# Minibinder designs against an HTH asnC-type domain-containing protein

Target, an HTH asnC-type domain-containing protein: MASQKSLELDAFDIAILNAVQRCYTTPLRVIGEEVNLSTAAVQRRIKRMEEAGVIVGNVAVVDPERVGKPITVIVEVHAERTNTAAVAALKKALSGPEVQQCYYVTGEADFVLILNVATMTEYEALARRLFDDNDNIKWYHTAVVLNRVKVGLEVPLG

Starting minibinder: SNYGSSMEILEKDGYVYVRFESDSPAIRLAVYLIAKNSGGEVGHEGNVVYIKYPADNEKLRRFAELLDKYDPEEVLKMFRKDLTGKR

In silico complex, binder last:
Amino acid sequence: MASQKSLELDAFDIAILNAVQRCYTTPLRVIGEEVNLSTAAVQRRIKRMEEAGVIVGNVAVVDPERVGKPITVIVEVHAERTNTAAVAALKKALSGPEVQQCYYVTGEADFVLILNVATMTEYEALARRLFDDNDNIKWYHTAVVLNRVKVGLEVPLG
Amino acid sequence: SNYGSSMEILEKDGYVYVRFESDSPAIRLAVYLIAKNSGGEVGHEGNVVYIKYPADNEKLRRFAELLDKYDPEEVLKMFRKDLTGKR
Repeated sequence: MASQKSLELDAFDIAILNAVQRCYTTPLRVIGEEVNLSTAAVQRRIKRMEEAGVIVGNVAVVDPERVGKPITVIVEVHAERTNTAAVAALKKALSGPEVQQCYYVTGEADFVLILNVATMTEYEALARRLFDDNDNIKWYHTAVVLNRVKVGLEVPLG
Repeated sequence: SNYGSSMEILEKDGYVYVRFESDSPAIRLAVYLIAKNSGGEVGHEGNVVYIKYPADNEKLRRFAELLDKYDPEEVLKMFRKDLTGKR
């Protein structure tokens, strides 16, 4: 702690993060013009934020419906056992590649998952493997998404 | 119904047989899960969900009657507690 300086984000860093969250392919020169920094300064700040883990990835955001995965479900999962080892095992079991998002939460449920599947058959098979076959899952609740009103990863920064 | 879905119901030999058709995969999955979790025997093919339940299953009788009459999205909200598996 004492030897490590916390990466404190200044107003320029925040402006850069807002710009890249909207479009990661925006040329660095254009970002620089927007935030009043040179291209080199923008590049250095982005690299620093990537190295510090402030920026954790740059990915395309895909519409599941347009790629043959029209069914989105939100699944609440309640664990039978909540000791440290059991929770660690469950975190691993519920964070595989078929799971778009997985959160360990407070409340009556212990986990909340977001899944996108092509068909009812696909969901039944996935739910059997992830939930029914796991002896540490007491119950799970499936909220079927009727409309994806707003979906994204952007963090509002002021 | 006029909500982009249609339904046929047949009662025979102490069972009710429902054929629910919808263009919405989300609505089909929700109907399927509610019926399965409420004691129905369920199947699906294409845009159709098939449900078989004992004629004395009052929950599923109510569910089918409401689906036949009202907007499926409104009906699904009334049965949200029945989307829980494994207990």

All structures and binding outcomes below came from computed predictions of the interface, not from measurements.

## The binder's first helix and C-terminal strand

Design 1 introduced Leu33Asn+Lys36Glu into the binder's first helix, where Leu33 packed against target Thr142 and Lys36 formed a salt bridge with target Glu124. The pair was predicted to weaken binding greatly, and the starting sequence remained the baseline. No reliable pose emerged. Losing a hydrophobic contact and placing like charges together could each have hurt, but their effects were not separated.

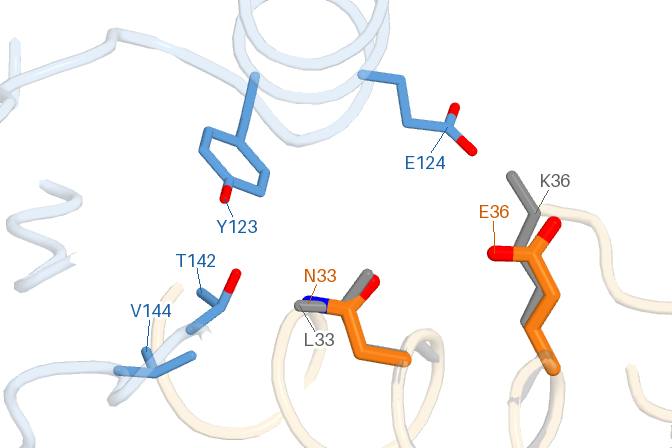
Leu33Asn+Lys36Glu laid onto the earlier pose near target Tyr123, Glu124, Thr142 and Val144, with old side chains gray, new ones orange and target residues blue. Each close-up shows one of several predicted models, with close polar atoms joined by dashes; the text follows the consensus of the predictions, so the two can differ.

Design 2 made Gly85Ser in the binder's C-terminal strand, where glycine hydrogen-bonded backbone to backbone with target Tyr140. Predicted binding strengthened, making this the new baseline. Serine kept the bond and also packed against Tyr140. The added contact may have helped, as may a backbone less flexible than glycine's.

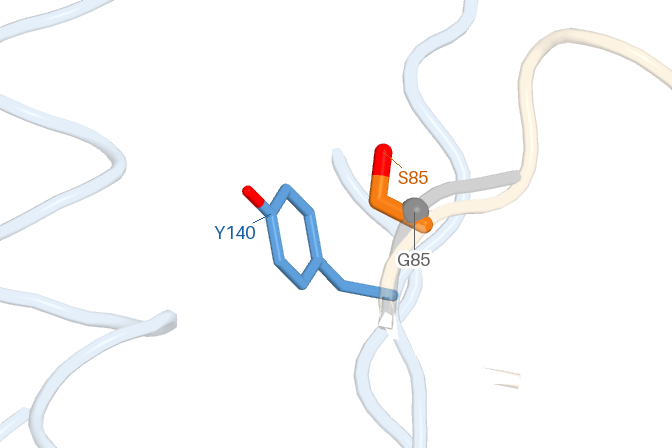
Gly85Ser beside target Tyr140.

Design 3 carried Ala26Val, at a first-helix position that touched target Leu146. The mutation left predicted binding about the same and was not kept. Valine reached target Ile71 and Val144 as well as Leu146, so there seemed to be room for it, but extra hydrophobic contact here brought no evident benefit.

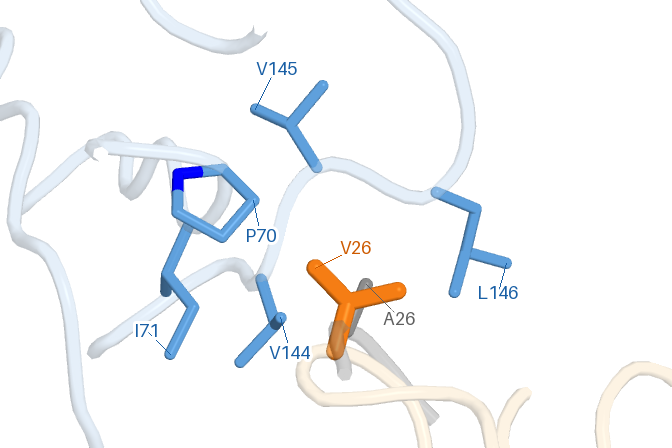
Ala26Val near target Pro70, Ile71, Val144, Val145 and Leu146.

In design 4, Leu29Lys replaced a first-helix leucine that rested against target Met120, Tyr123 and Val144. A large weakening of binding was predicted, and the baseline stood. The complex could not be modelled with confidence. These target residues formed a hydrophobic patch, where burying a charged amine would probably be costly.

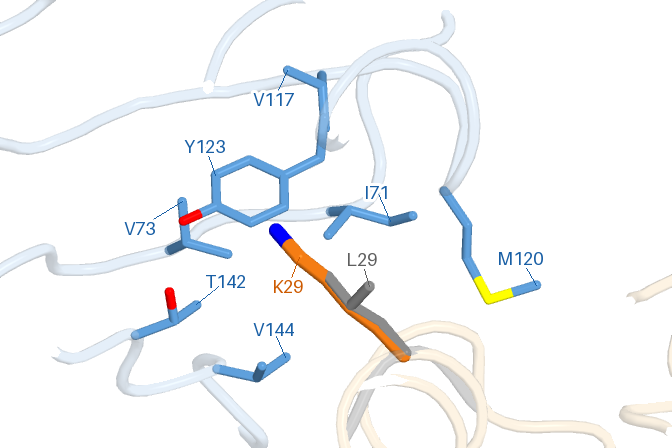
Leu29Lys laid onto the earlier pose among target Ile71, Val73, Val117, Met120, Tyr123, Thr142 and Val144.

## Around target Met120 and the binder's tail

Design 5 combined Arg28Ala+Leu33Ile in the first helix. Arg28 only grazed target Met120, while Leu33 contacted target Thr142. Together they were predicted to strengthen binding, and both entered the baseline. Ala28 packed against Met120, and Ile33 reached target Tyr123 in addition to Thr142. Elsewhere, binder His44 gained packing against target Thr121, and binder Val49 against Met120. The binder may have settled more closely onto the target's helix, though neither mutation could be credited alone.

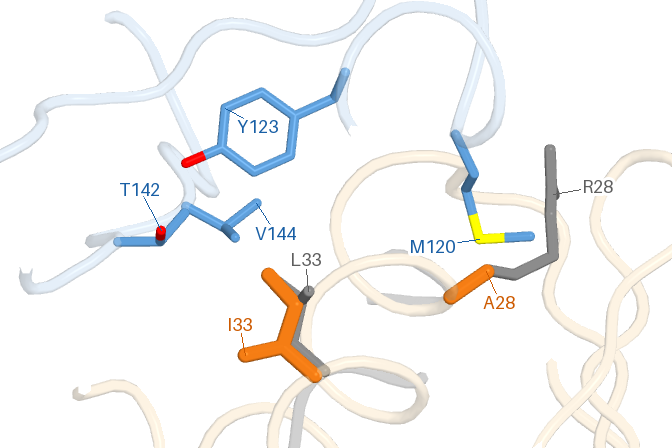
Arg28Ala+Leu33Ile with target Met120, Tyr123, Thr142 and Val144.

Design 6 tested Lys86Ile near the binder's C-terminus. Lysine hydrogen-bonded to the backbone of target Phe131, Asp132, Asn134 and Ile137, and packed against Asp132, Ile137 and Tyr140. Binding was predicted to stay much as it was, so the baseline did not move. Isoleucine lost that network and merely brushed target Lys138 and Trp139. The contacts did not explain why the loss cost so little.

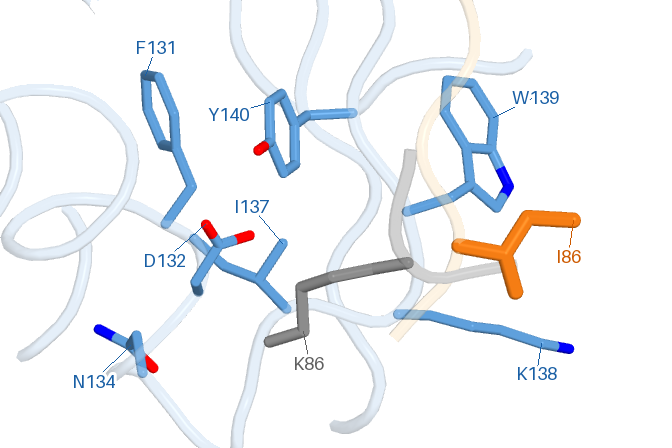
Lys86Ile near target Phe131, Asp132, Asn134 and Ile137 through Tyr140.

With Ala28Ile, design 7 enlarged the binder residue lying against target Met120. This was predicted to weaken binding, and alanine stayed. Isoleucine still touched Met120, but binder Val49 no longer did, and binder Pro25 lost target Pro70. The branched side chain may have held the neighboring surfaces apart.

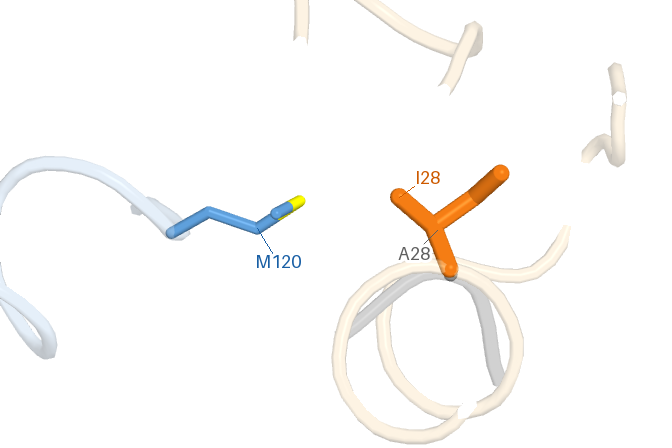
Ala28Ile against target Met120.

Design 8 used Lys86Gln to replace the same lysine that bonded to the target backbone around Asp132. Predicted binding was essentially unchanged, and lysine was retained. Glutamine packed against target Trp139 and made none of the lysine's hydrogen bonds. With both a polar and a hydrophobic replacement tolerated, that network appeared dispensable.

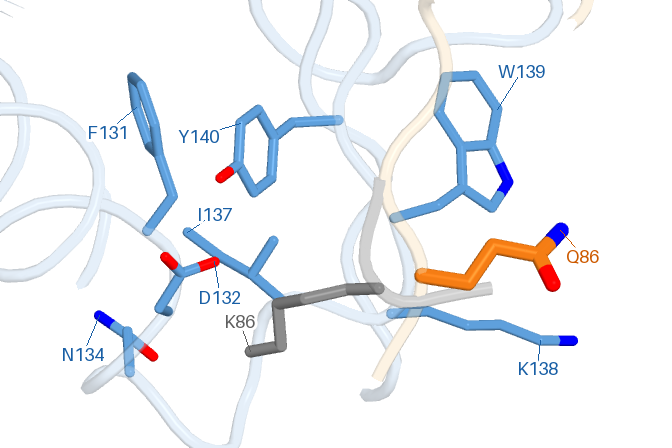
Lys86Gln near target Phe131, Asp132, Asn134 and Ile137 through Tyr140.

## Along the target's strand and helix

Design 9 paired Pro25Glu+Leu83His. Pro25, in the binder's first helix, packed against target Pro70 and Ile71, and Leu83, in its third helix, made a backbone hydrogen bond with target Thr142. The prediction was for much weaker binding, and neither mutation was kept. Glu25 retained only Ile71, while His83 packed against target His141 without the bond to Thr142. A charge beside nonpolar residues, disturbed backbone pairing, or both could have been responsible.

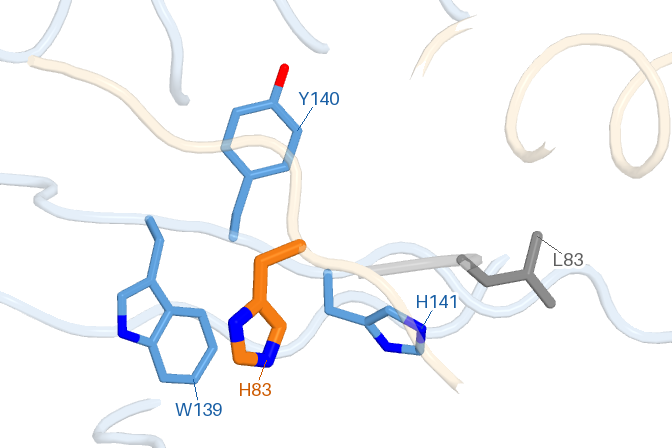
Leu83His near target Trp139, Tyr140 and His141, with the old binder laid onto the new pose.

Design 10 made Tyr32Glu+His44Ala. Tyr32 in the binder's first helix and His44 in its third strand each hydrogen-bonded to target Glu124 and packed against Met120, with His44 also touching Thr121. These mutations were predicted to weaken binding sharply and were dropped. Both new residues still touched Met120, but the bonds to Glu124 were gone and Glu32 sat close to its negative charge. Binder Arg87 gained a hydrogen bond to the backbone of target Ile137, which evidently did not compensate. Lost bonds and repulsion probably contributed, in unknown shares.

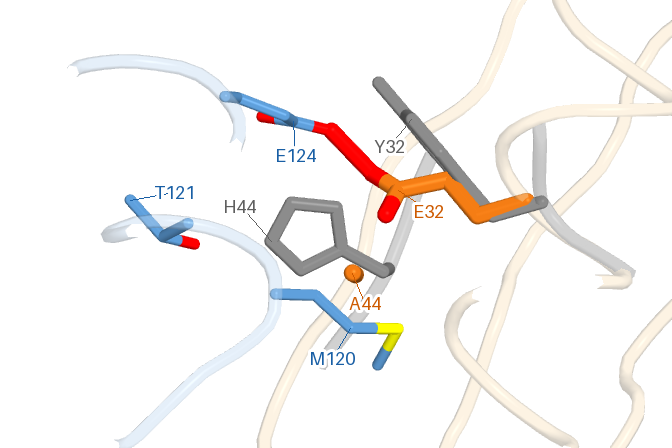
Tyr32Glu+His44Ala facing target Met120, Thr121 and Glu124.

In design 11, Arg80Asn changed a third-helix residue that made only glancing contact with target His141. The mutation was predicted to strengthen binding and joined the baseline. Asn80 hydrogen-bonded to His141, suggesting that a short amide met the histidine better than a long, flexible arginine.

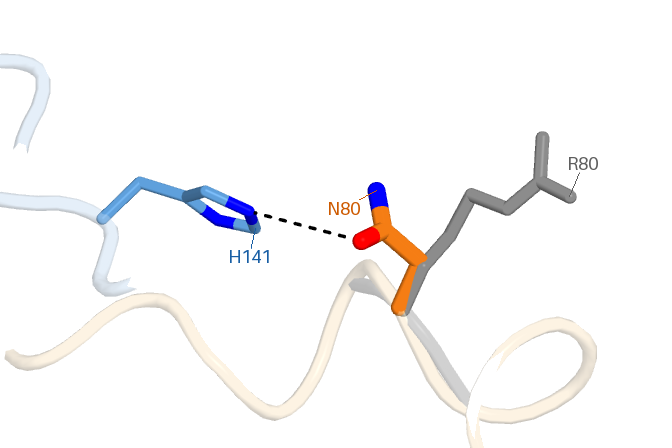
Arg80Asn beside target His141.

## Around target Val144 and Leu146

Design 12 introduced Ala30Val where the binder's first helix packed against target Val144. Predicted binding weakened substantially, so the baseline kept alanine. Valine still touched Val144, but the hydrogen bond from binder Asn80 to target His141 disappeared. In a tight space, the added bulk may have shifted the binder enough to disturb contacts farther away.

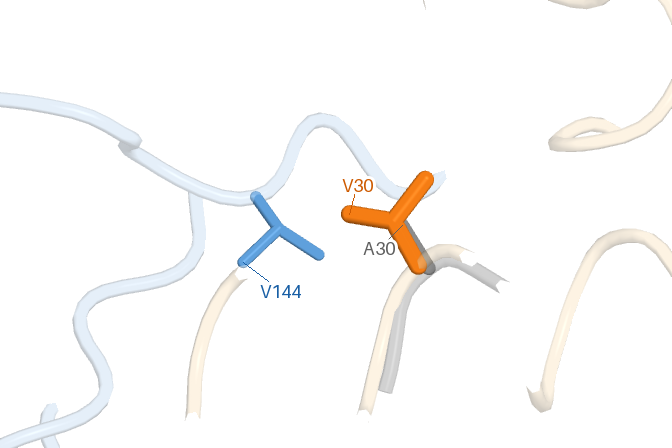
Ala30Val against target Val144.

Design 13 carried Glu73Gln, at a third-helix position that packed against target Leu146. No appreciable change in binding was predicted, and the mutation was not adopted. Glutamine made the same contact, which suggested that the charge mattered little.

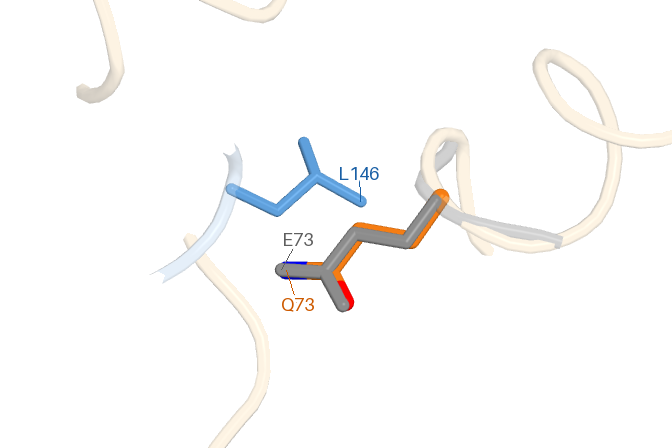
Glu73Gln beside target Leu146.

Design 14 combined Leu29Ile+Leu83Met. Binder Leu29 contacted target Met120, Tyr123 and Val144, while Leu83 packed against target His141 and bonded through its backbone to Thr142. The combination was predicted to weaken binding, and both leucines stayed. The new residues preserved those contacts, with Ile29 adding target Ile71 and Met83 adding packing on Thr142. However, binder Pro25 lost target Pro70, and binder Ala28 lost Met120. Either change of shape might have unsettled the first helix.

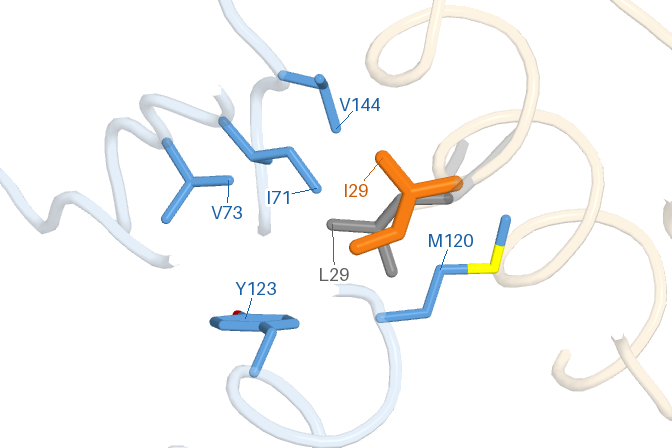
Leu29Ile among target Ile71, Val73, Met120, Tyr123 and Val144.

Design 15 put Ala30Ser at the binder position resting on target Val144. Weaker binding was predicted, and the baseline held. Serine made only marginal contact with Val144, and the bond from binder Asn80 to target His141 was again lost. Taken with the larger penalty for valine, this suggested a site suited to a side chain both small and nonpolar.

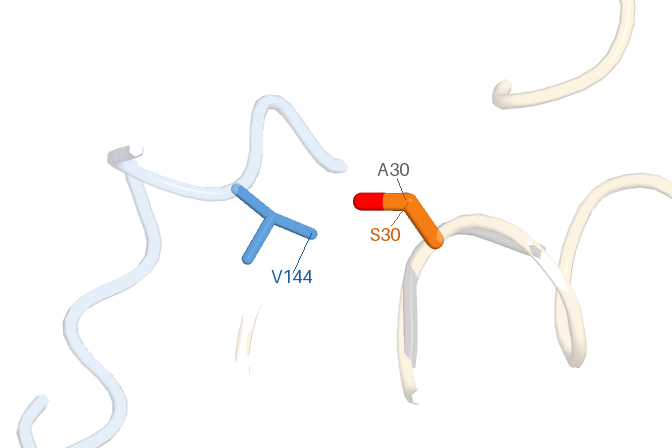
Ala30Ser beside target Val144.

## The whole interface

The best design overall was design 11, carrying Arg28Ala+Leu33Ile+Arg80Asn+Gly85Ser. It had a confidently modelled interface and was predicted to bind far more strongly than the starting minibinder.

Final sequence: SNYGSSMEILEKDGYVYVRFESDSPAIALAVYIIAKNSGGEVGHEGNVVYIKYPADNEKLRRFAELLDKYDPEEVLKMFNKDLTSKR

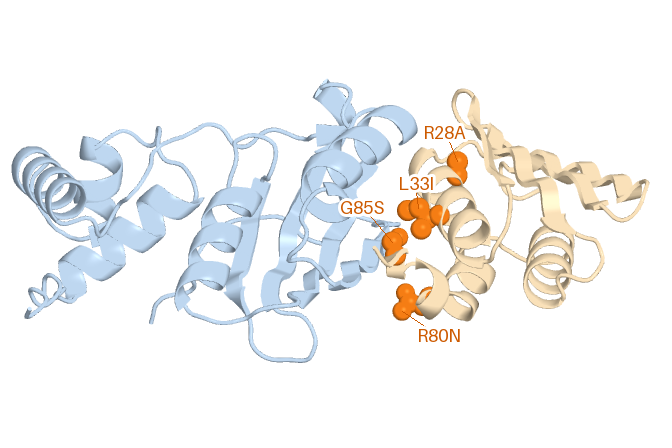
The final complex, with the target pale blue, the binder pale orange and side chains that differ from the start as orange spheres.

The predictions favored a closely fitted, nonpolar first helix against target Met120, Tyr123 and Val144. That meant leucine at binder position 29 and alanine at 28 and 30, flanked by Pro25 against target Pro70 and Ile71, and Ile33 against Tyr123 and Thr142. At target Glu124, they favored hydrogen-bond donors such as binder Tyr32 and His44, although these were only changed together.

Along the target's strand, the favored arrangement had backbone pairing from binder Leu83 to Thr142 and from Ser85 to Tyr140, with the short polar side chains Asn80 and Thr84 bonding to His141. Binder positions 26, 73 and 86 tolerated the replacements tried. In the final model, Arg87 rather than Lys86 bonded to the target backbone around Asp132.

The predictions argued against a charge at binder position 29, branched bulk at 28 or 30, and a hydroxyl at 30. Less certainly, since the evidence came from paired mutations, they also disfavored acidic residues near target Glu124 and changes that broke the backbone bond to target Thr142.